Client: My target is the allosteric (dimerisation) domain-containing protein of 2-isopropylmalate synthase LeuA, from Actinomycetes: MNSAAHHSTRTSGSAATTSNPFTERYGRRLPRGFADEAAGMNWRTMVDTFAPSTDRFHLADFSRRPLGRGITAYEAILATRTPQDEPGNFTAHRLTTRSCGDLTAMSDMLGSVGAPAEIEKFHQYEGTAFDGTESWCTIIRATCGRRSTWALGFGRDSTEASIAALLSAATRLHLR

My starting minibinder has 80 residues: MRPGIFLNIDTVLVIVEEKKTGELRAFGYPGENLEEYSKEELEELAAEVAEKVAEKLKKEYGIDASDVYIYVYIYLNYGR

A model of the two together, with the target as the first chain:
């Protein structure tokens, strides 16, 4: 196959570029609702906005114990920090829940620490990061009551990227 | 040392568990370009941070390191 025949075509309407940095890296279109909110952003701005580096949540020791009939017992340590906490000083929460899936379990755990986030839309991509390594990217839309947000997560596999996206969403939904 | 499930930031998290009560404390230490570290370099960093936390526990909390379990988690930024 001639690789030159698959070169992306730019169509200029206002002399600005028409391709977005996500499409350039993953070869896929952004979800329409997210594309509207991310319009005009370069990669760094998009990641900083929708995968904020605010140090609010860290998931440690996430484990599973199958109970049968499609139910799994989940245990985790979730370290949380608010903007009022001293930098680097987290509250540790030992959490348990029973659920039929990893993301449902994580959503339950986030709810238990006052940061509920329910996934409304889910998109996932396998691609290559800037440095040439394989990277998974999950894009979600999540809600808490009347509030909704788009969020990104990256990881070495689909599960890590999905949990990262949910933690990003919880961070964005609960900015205080 | 354990790999963490992360939120787009290089950091080292230390979880301290009191042996008798199970009470937890958590301390975070920002990192830079941790995804470029070798396994040996990460293990060395984990040991250094664990020592720093042990000193902090004694000095600031009056807690002897023999009374706790110390777990170190390293989080990598895969979104760069």

Where does it sit?

Consultant: Its strands lie against target His58, Ile77, Phe90 and Arg94, while its terminal loops reach toward target Leu59, Phe154 and Leu167. Every structure and binding outcome here is computed by prediction, not measured. Residues are the binder's unless I call them the target's.

Client: What do Pro3 to Lys, Phe6 to Tyr and Leu7 to Ala do to predicted affinity?

Consultant: They raise it, and this design becomes the baseline. Lys3 forms a salt bridge with target Glu160, though it sits near the like-charged target Arg156. The ring at position 6 moves from target Phe154 and Gly155 to target Ala164 and Leu167, while position 7 leaves target Leu167 for His58. The loop may fit better this way, but no single mutation can take the credit.

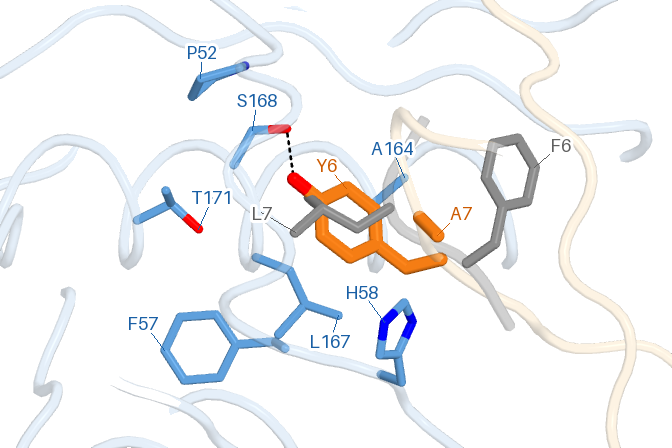
Phe6 to Tyr and Leu7 to Ala near target His58, Ala164 and Leu167, with old side chains gray, new ones orange and target residues blue. These views use one predicted model apiece and draw its polar contacts as dashes; the discussion ignores those that don't recur across predictions.

Client: Which way does modelled affinity move with Gly79 to Trp?

Consultant: Upward, so Trp79 joins the baseline. Glycine only grazes target Phe154, whereas tryptophan lies against target Ser135, Phe154 and Gly155. Neighbouring Arg80 gains a salt bridge with target Asp48, although Tyr78 loses its packing against target Arg156. A side chain here probably helps by reaching surface that glycine cannot.

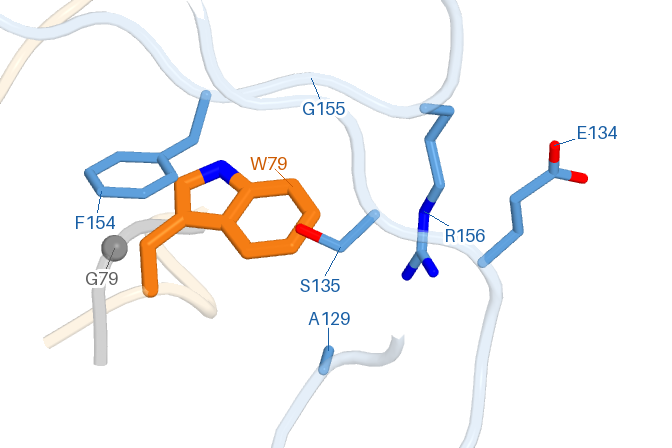
Gly79 to Trp beside target Ser135, Phe154 and Gly155.

Client: Is Arg2 to His with Phe27 to Gln a gain-of-binding design?

Consultant: No, it is predicted to lose binding heavily. Arg2 pairs with target Asp61, but the shorter, mostly uncharged histidine finds no lasting partner. Position 27 only brushes target Gly88 and Phe90 either way. The lost charge pair or an effect on the binder's own strand could contribute.

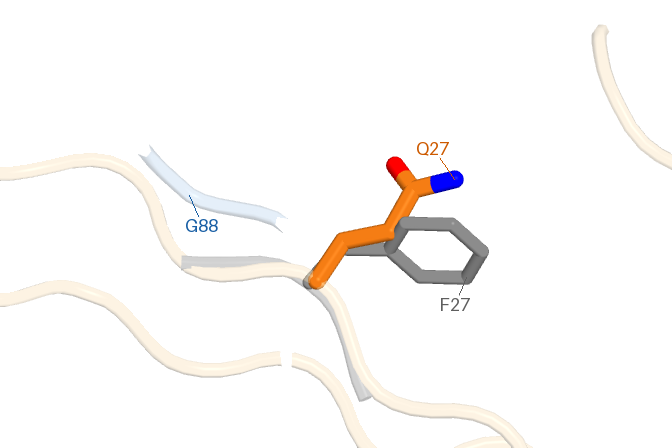
Phe27 to Gln near target Gly88.

Client: Is Glu17 to Phe with Ala26 to Arg and Arg80 to Leu an upgrade?

Consultant: No, a large predicted downgrade, with no reliable placement on the target. In the baseline, Glu17 and Arg80 form salt bridges with target Arg94 and Asp48, and Ala26 nestles against target Phe90 and Ala92. Removing both charges and crowding that spot are plausible causes.

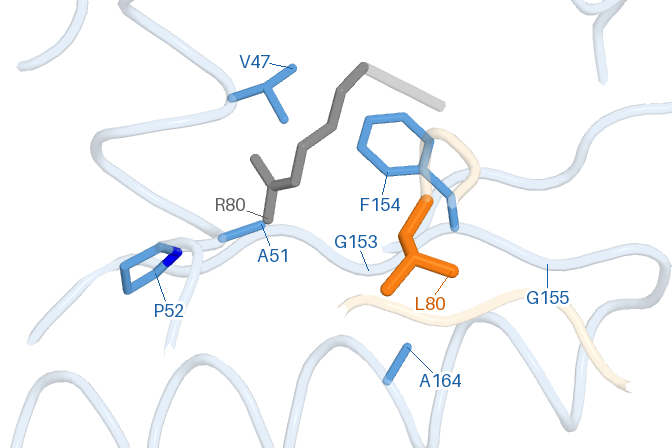
Arg80 to Leu, overlaid on the earlier pose, near target Val47, Ala51 and Phe154.

Client: True or false: Gly4 to Pro, Ala26 to Asp and Arg80 to Pro would favor binding.

Consultant: False; they are expected to disfavor it strongly, and the bound arrangement is uncertain. Gly4 hardly meets target Leu59, but proline could restrict its loop. Aspartate would bring charge against target Phe90, and Pro80 cannot replace arginine's salt bridge.

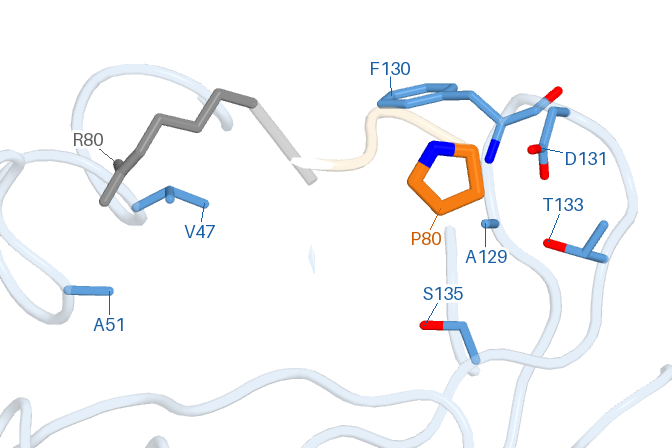
Arg80 to Pro, overlaid on the earlier pose, near target Val47 and Ala51.

Client: What do Ala26 to Val and Trp79 to Ile do to computed affinity?

Consultant: They lower it sharply. Val26 adds contact with target Ala79, which Leu13 loses, suggesting crowding. Ile79 keeps only target Phe154, and Arg80 loses its bridge to target Asp48. Either mutation could be responsible.

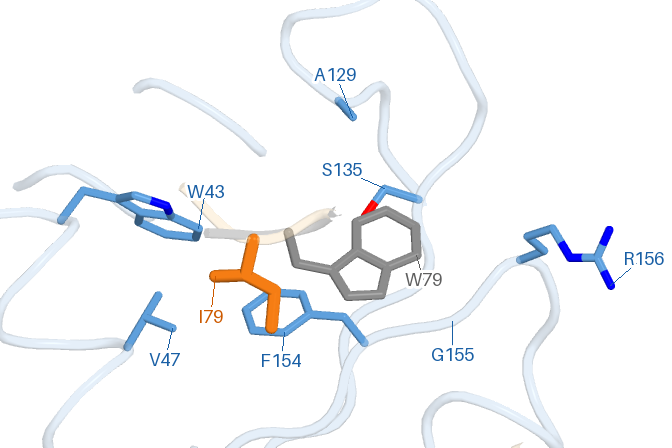
Trp79 to Ile beside target Ser135, Phe154 and Gly155.

Client: Which way does predicted affinity go with Ile9 to Val and Ile15 to Tyr?

Consultant: Downward. Val9 retains isoleucine's contacts with target Ser53, Thr54 and Asp55. Tyr15 spreads beyond target Ile77 to Ala79 and Ala92, while Ala26 loses its packing against target Phe90. The larger ring may disturb its neighbours' fit.

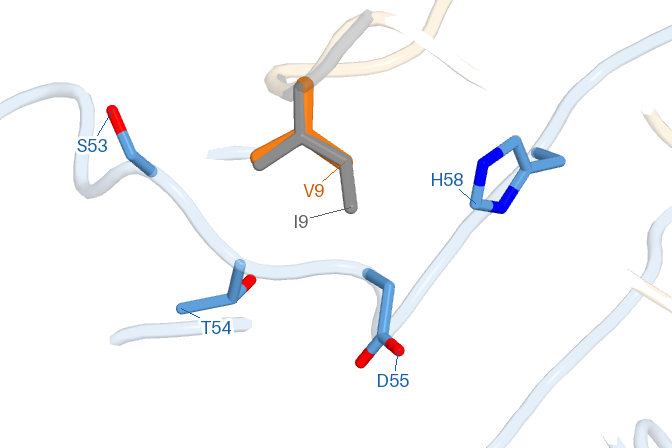
Ile9 to Val near target Ser53, Thr54 and Asp55.

Client: Does Asn8 to Pro with Tyr75 to Phe count as a gain of binding?

Consultant: Yes, a predicted gain, and both enter the baseline. Position 8 trades a hydrogen bond to the backbone of target Pro52 for packing against target Ser53 and Thr54. Phe75 gives up tyrosine's hydrogen bonds to the target backbone but rests on target His58, Leu59 and Ala60. Proline may stiffen the loop, and a plain ring seems sufficient at 75. Arg2's salt bridge also disappears, so it looks dispensable here.

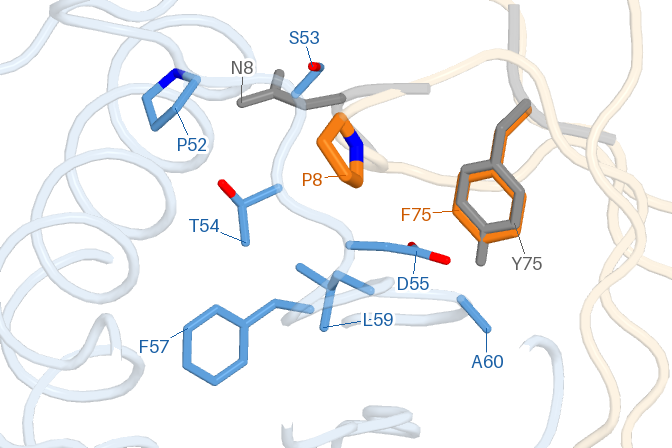
Asn8 to Pro and Tyr75 to Phe near target Ser53, Thr54, Leu59 and Ala60.

Client: Are Tyr6 to Arg, Ile15 to Asn and Phe75 to Arg an upgrade?

Consultant: No, a steep downgrade in the prediction, which yields no trustworthy complex. The original side chains cover largely nonpolar surface, including target Leu167, Ile77 and Leu59 respectively. Charged or polar replacements are probably costly to bury there.

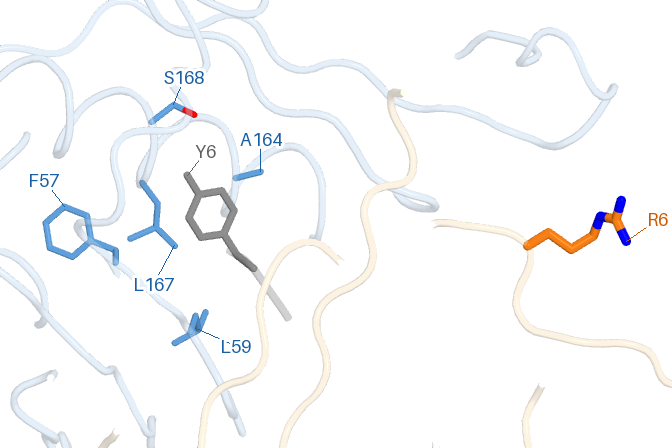
Tyr6 to Arg, overlaid on the earlier pose, near target Phe57, Ala164 and Leu167.

Client: True or false: Ala26 to Gln alone would favor binding.

Consultant: False; predicted binding is far weaker. Alanine fits against target Phe90 and Ala92, and its backbone hydrogen-bonds to that of target Phe90. Glutamine reaches target Ala79 but loses that bond, and the backbone bond from Gly28 to target Gly88 goes too. A longer side chain apparently pries the paired backbones apart.

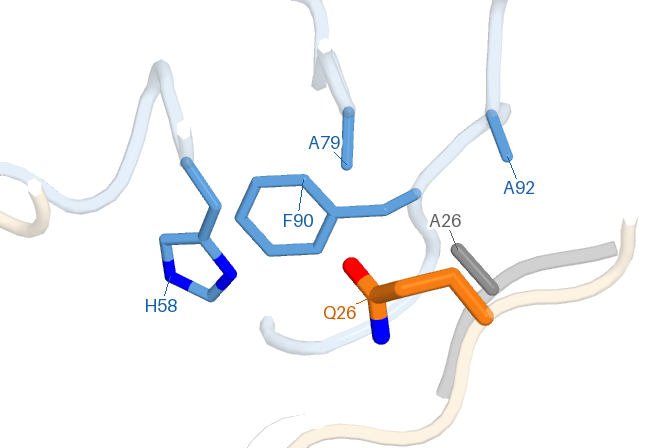
Ala26 to Gln among target His58, Ala79, Phe90 and Ala92.

Client: What do Ile5 to Asp, Tyr73 to Val and Arg80 to Ile do to modelled affinity?

Consultant: They lower it greatly, and the binder shifts. Ile5 lies along target Leu59 through Phe62, whereas Asp5 has no stable contact, and positions 5 and 6 both lose their backbone bonds to target Leu59. Val73 still touches target Ala60. Ile80 exchanges arginine's contacts for a backbone hydrogen bond to target Arg25. Both terminal loops seem to lose their footing.

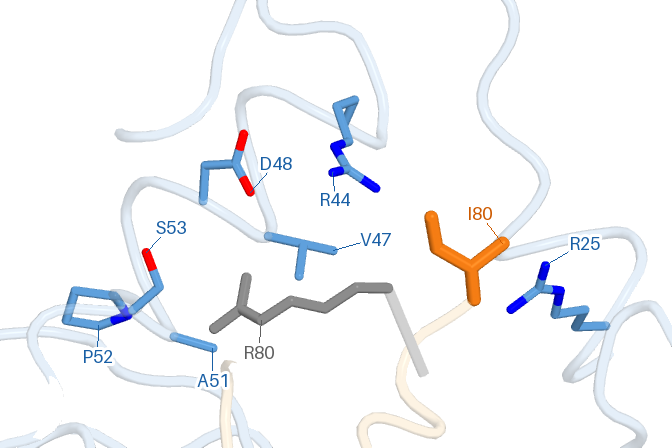
Arg80 to Ile with target Arg25, Val47 and Asp48.

Client: Where does expected affinity move with Leu13 to Ile and Glu17 to Lys?

Consultant: Far downward. Position 13 moves from target Ala79 to target His58 and Phe90. Lys17 puts a positive charge beside target Arg94, where glutamate forms a salt bridge. Repulsion is a likely contributor, though the altered packing may matter too.

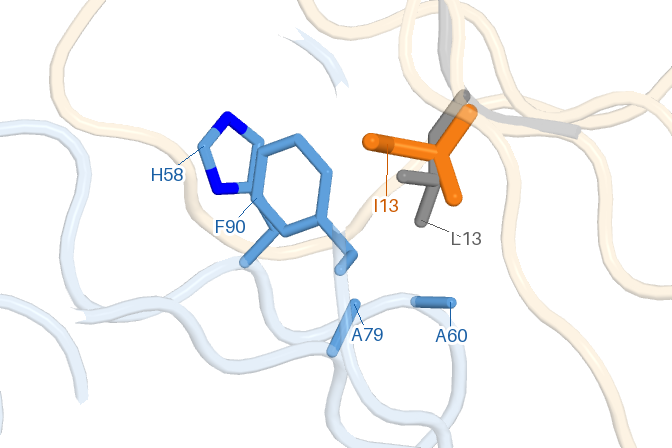
Leu13 to Ile among target His58, Ala79 and Phe90.

Client: Is Ile9 to Val with Glu17 to Gln a gain-of-binding design?

Consultant: No, predicted binding is about level, and the baseline stays. Val9 keeps the contact with target Ser53, while Gln17 only skims target Arg94. Losing this salt bridge thus appears tolerable. Valine's apparent harmlessness also casts suspicion on Tyr15 in their earlier pairing.

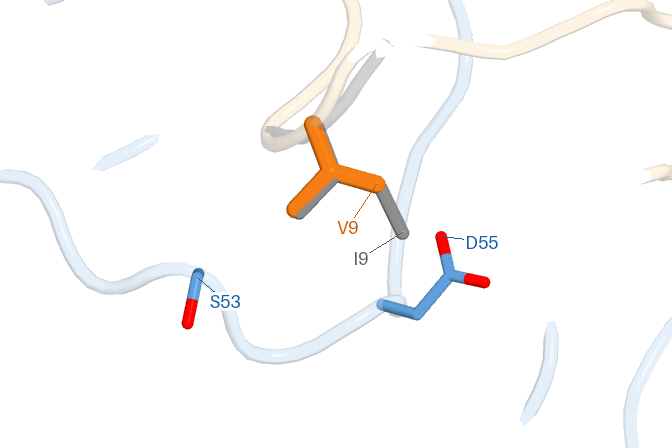
Ile9 to Val beside target Ser53 and Asp55.

Client: Is Tyr6 to Arg with Ile9 to Gln an upgrade?

Consultant: No, a major computed downgrade. Tyr6 lies against target Phe57, Ala164 and Leu167, of which arginine barely reaches Ala164. Gln9 loosens the contact with target Ser53, and Ile5 comes away from target Ala60 through Phe62. This loop probably depends on nonpolar packing to stay seated.

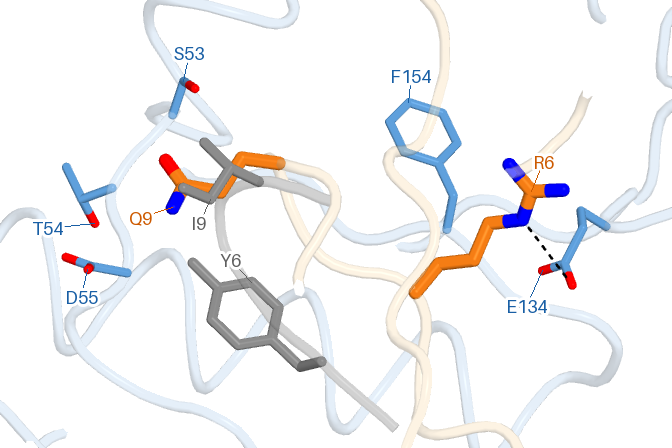
Tyr6 to Arg and Ile9 to Gln, with the old binder overlaid on the new pose, near target Ser53, Asp55 and Phe154.

Client: True or false: Lys56 to Gln, Phe75 to Trp and Arg80 to Glu would favor binding.

Consultant: False; modelled binding falls steeply, and none of the new residues holds a target contact. Lys56 has only a glancing touch on target Asn89 to lose. Tryptophan may be too bulky for phenylalanine's place by target Leu59, and Glu80 could be repelled by target Asp48.

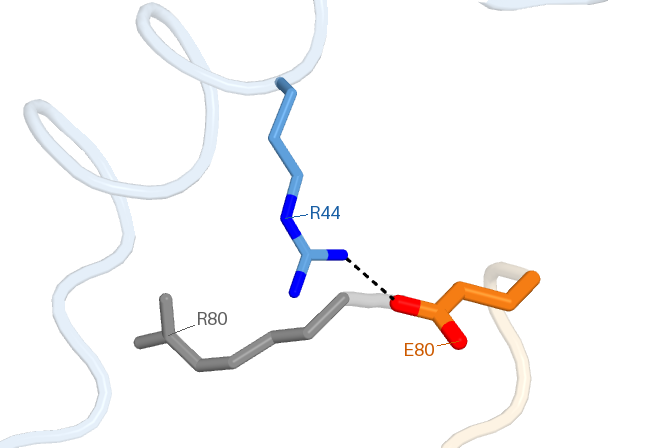
Arg80 to Glu, with the old binder overlaid on the new pose, near target Arg44.

Client: What does Trp79 to Asn do to predicted affinity?

Consultant: Nothing meaningful, so Trp79 stays. Asparagine keeps target Phe154, adds target Val47 and makes a backbone hydrogen bond to target Arg44. Tyr78 gains contacts with target Phe154 and Arg156. These may offset the loss of the broad ring and of Arg80's salt bridge.

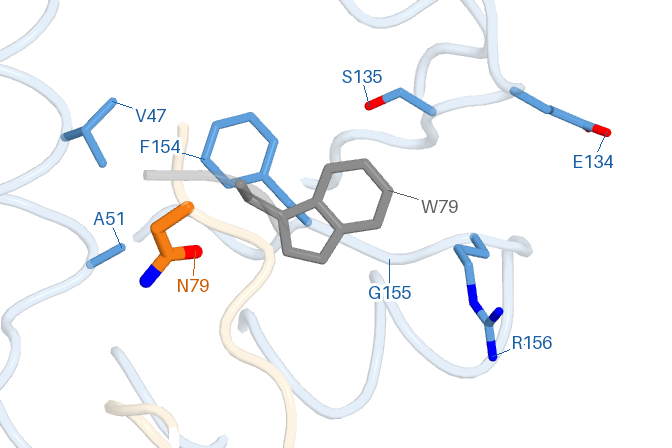
Trp79 to Asn near target Val47, Phe154 and Arg156.

Client: Which design is best overall?

Consultant: The one carrying Lys3, Tyr6, Ala7, Pro8, Phe75 and Trp79. It has a confidently modelled interface and is predicted to bind far better than the start: MRKGIYAPIDTVLVIVEEKKTGELRAFGYPGENLEEYSKEELEELAAEVAEKVAEKLKKEYGIDASDVYIYVYIFLNYWR

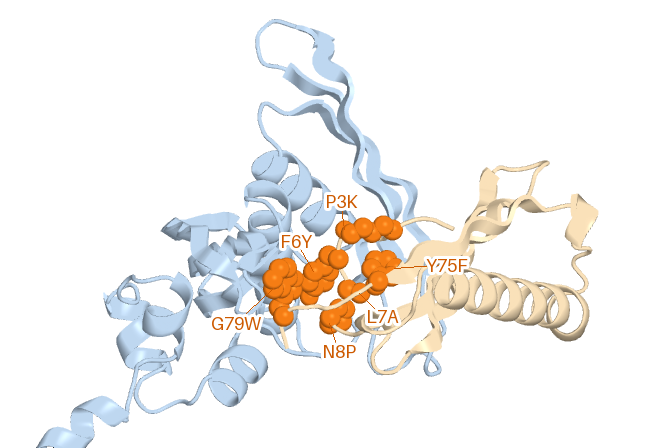
The whole final complex, with the target pale blue, the binder pale orange and side chains that differ from the start as orange spheres.

Client: So what does this target want from a binder?

Consultant: The predictions favor backbone pairing supported by close nonpolar packing. Ile5 and Tyr6 pair with target Leu59 and supply an aliphatic side chain and an aromatic ring. Ala26 and Gly28 pair with target Phe90 and Gly88, and keeping position 26 small is the clearest lesson.

Mostly from combined mutations, they also favor proline at 8, leucine at 13, isoleucine at 15, phenylalanine at 75 and arginine at 80. There is latitude for isoleucine or valine at 9, glutamate or glutamine at 17, and tryptophan or asparagine at 79. They argue against bulk at 26, oversized rings at 15 or 75, charge at 5, 6 or 75, and like charges facing target Arg94 or Asp48.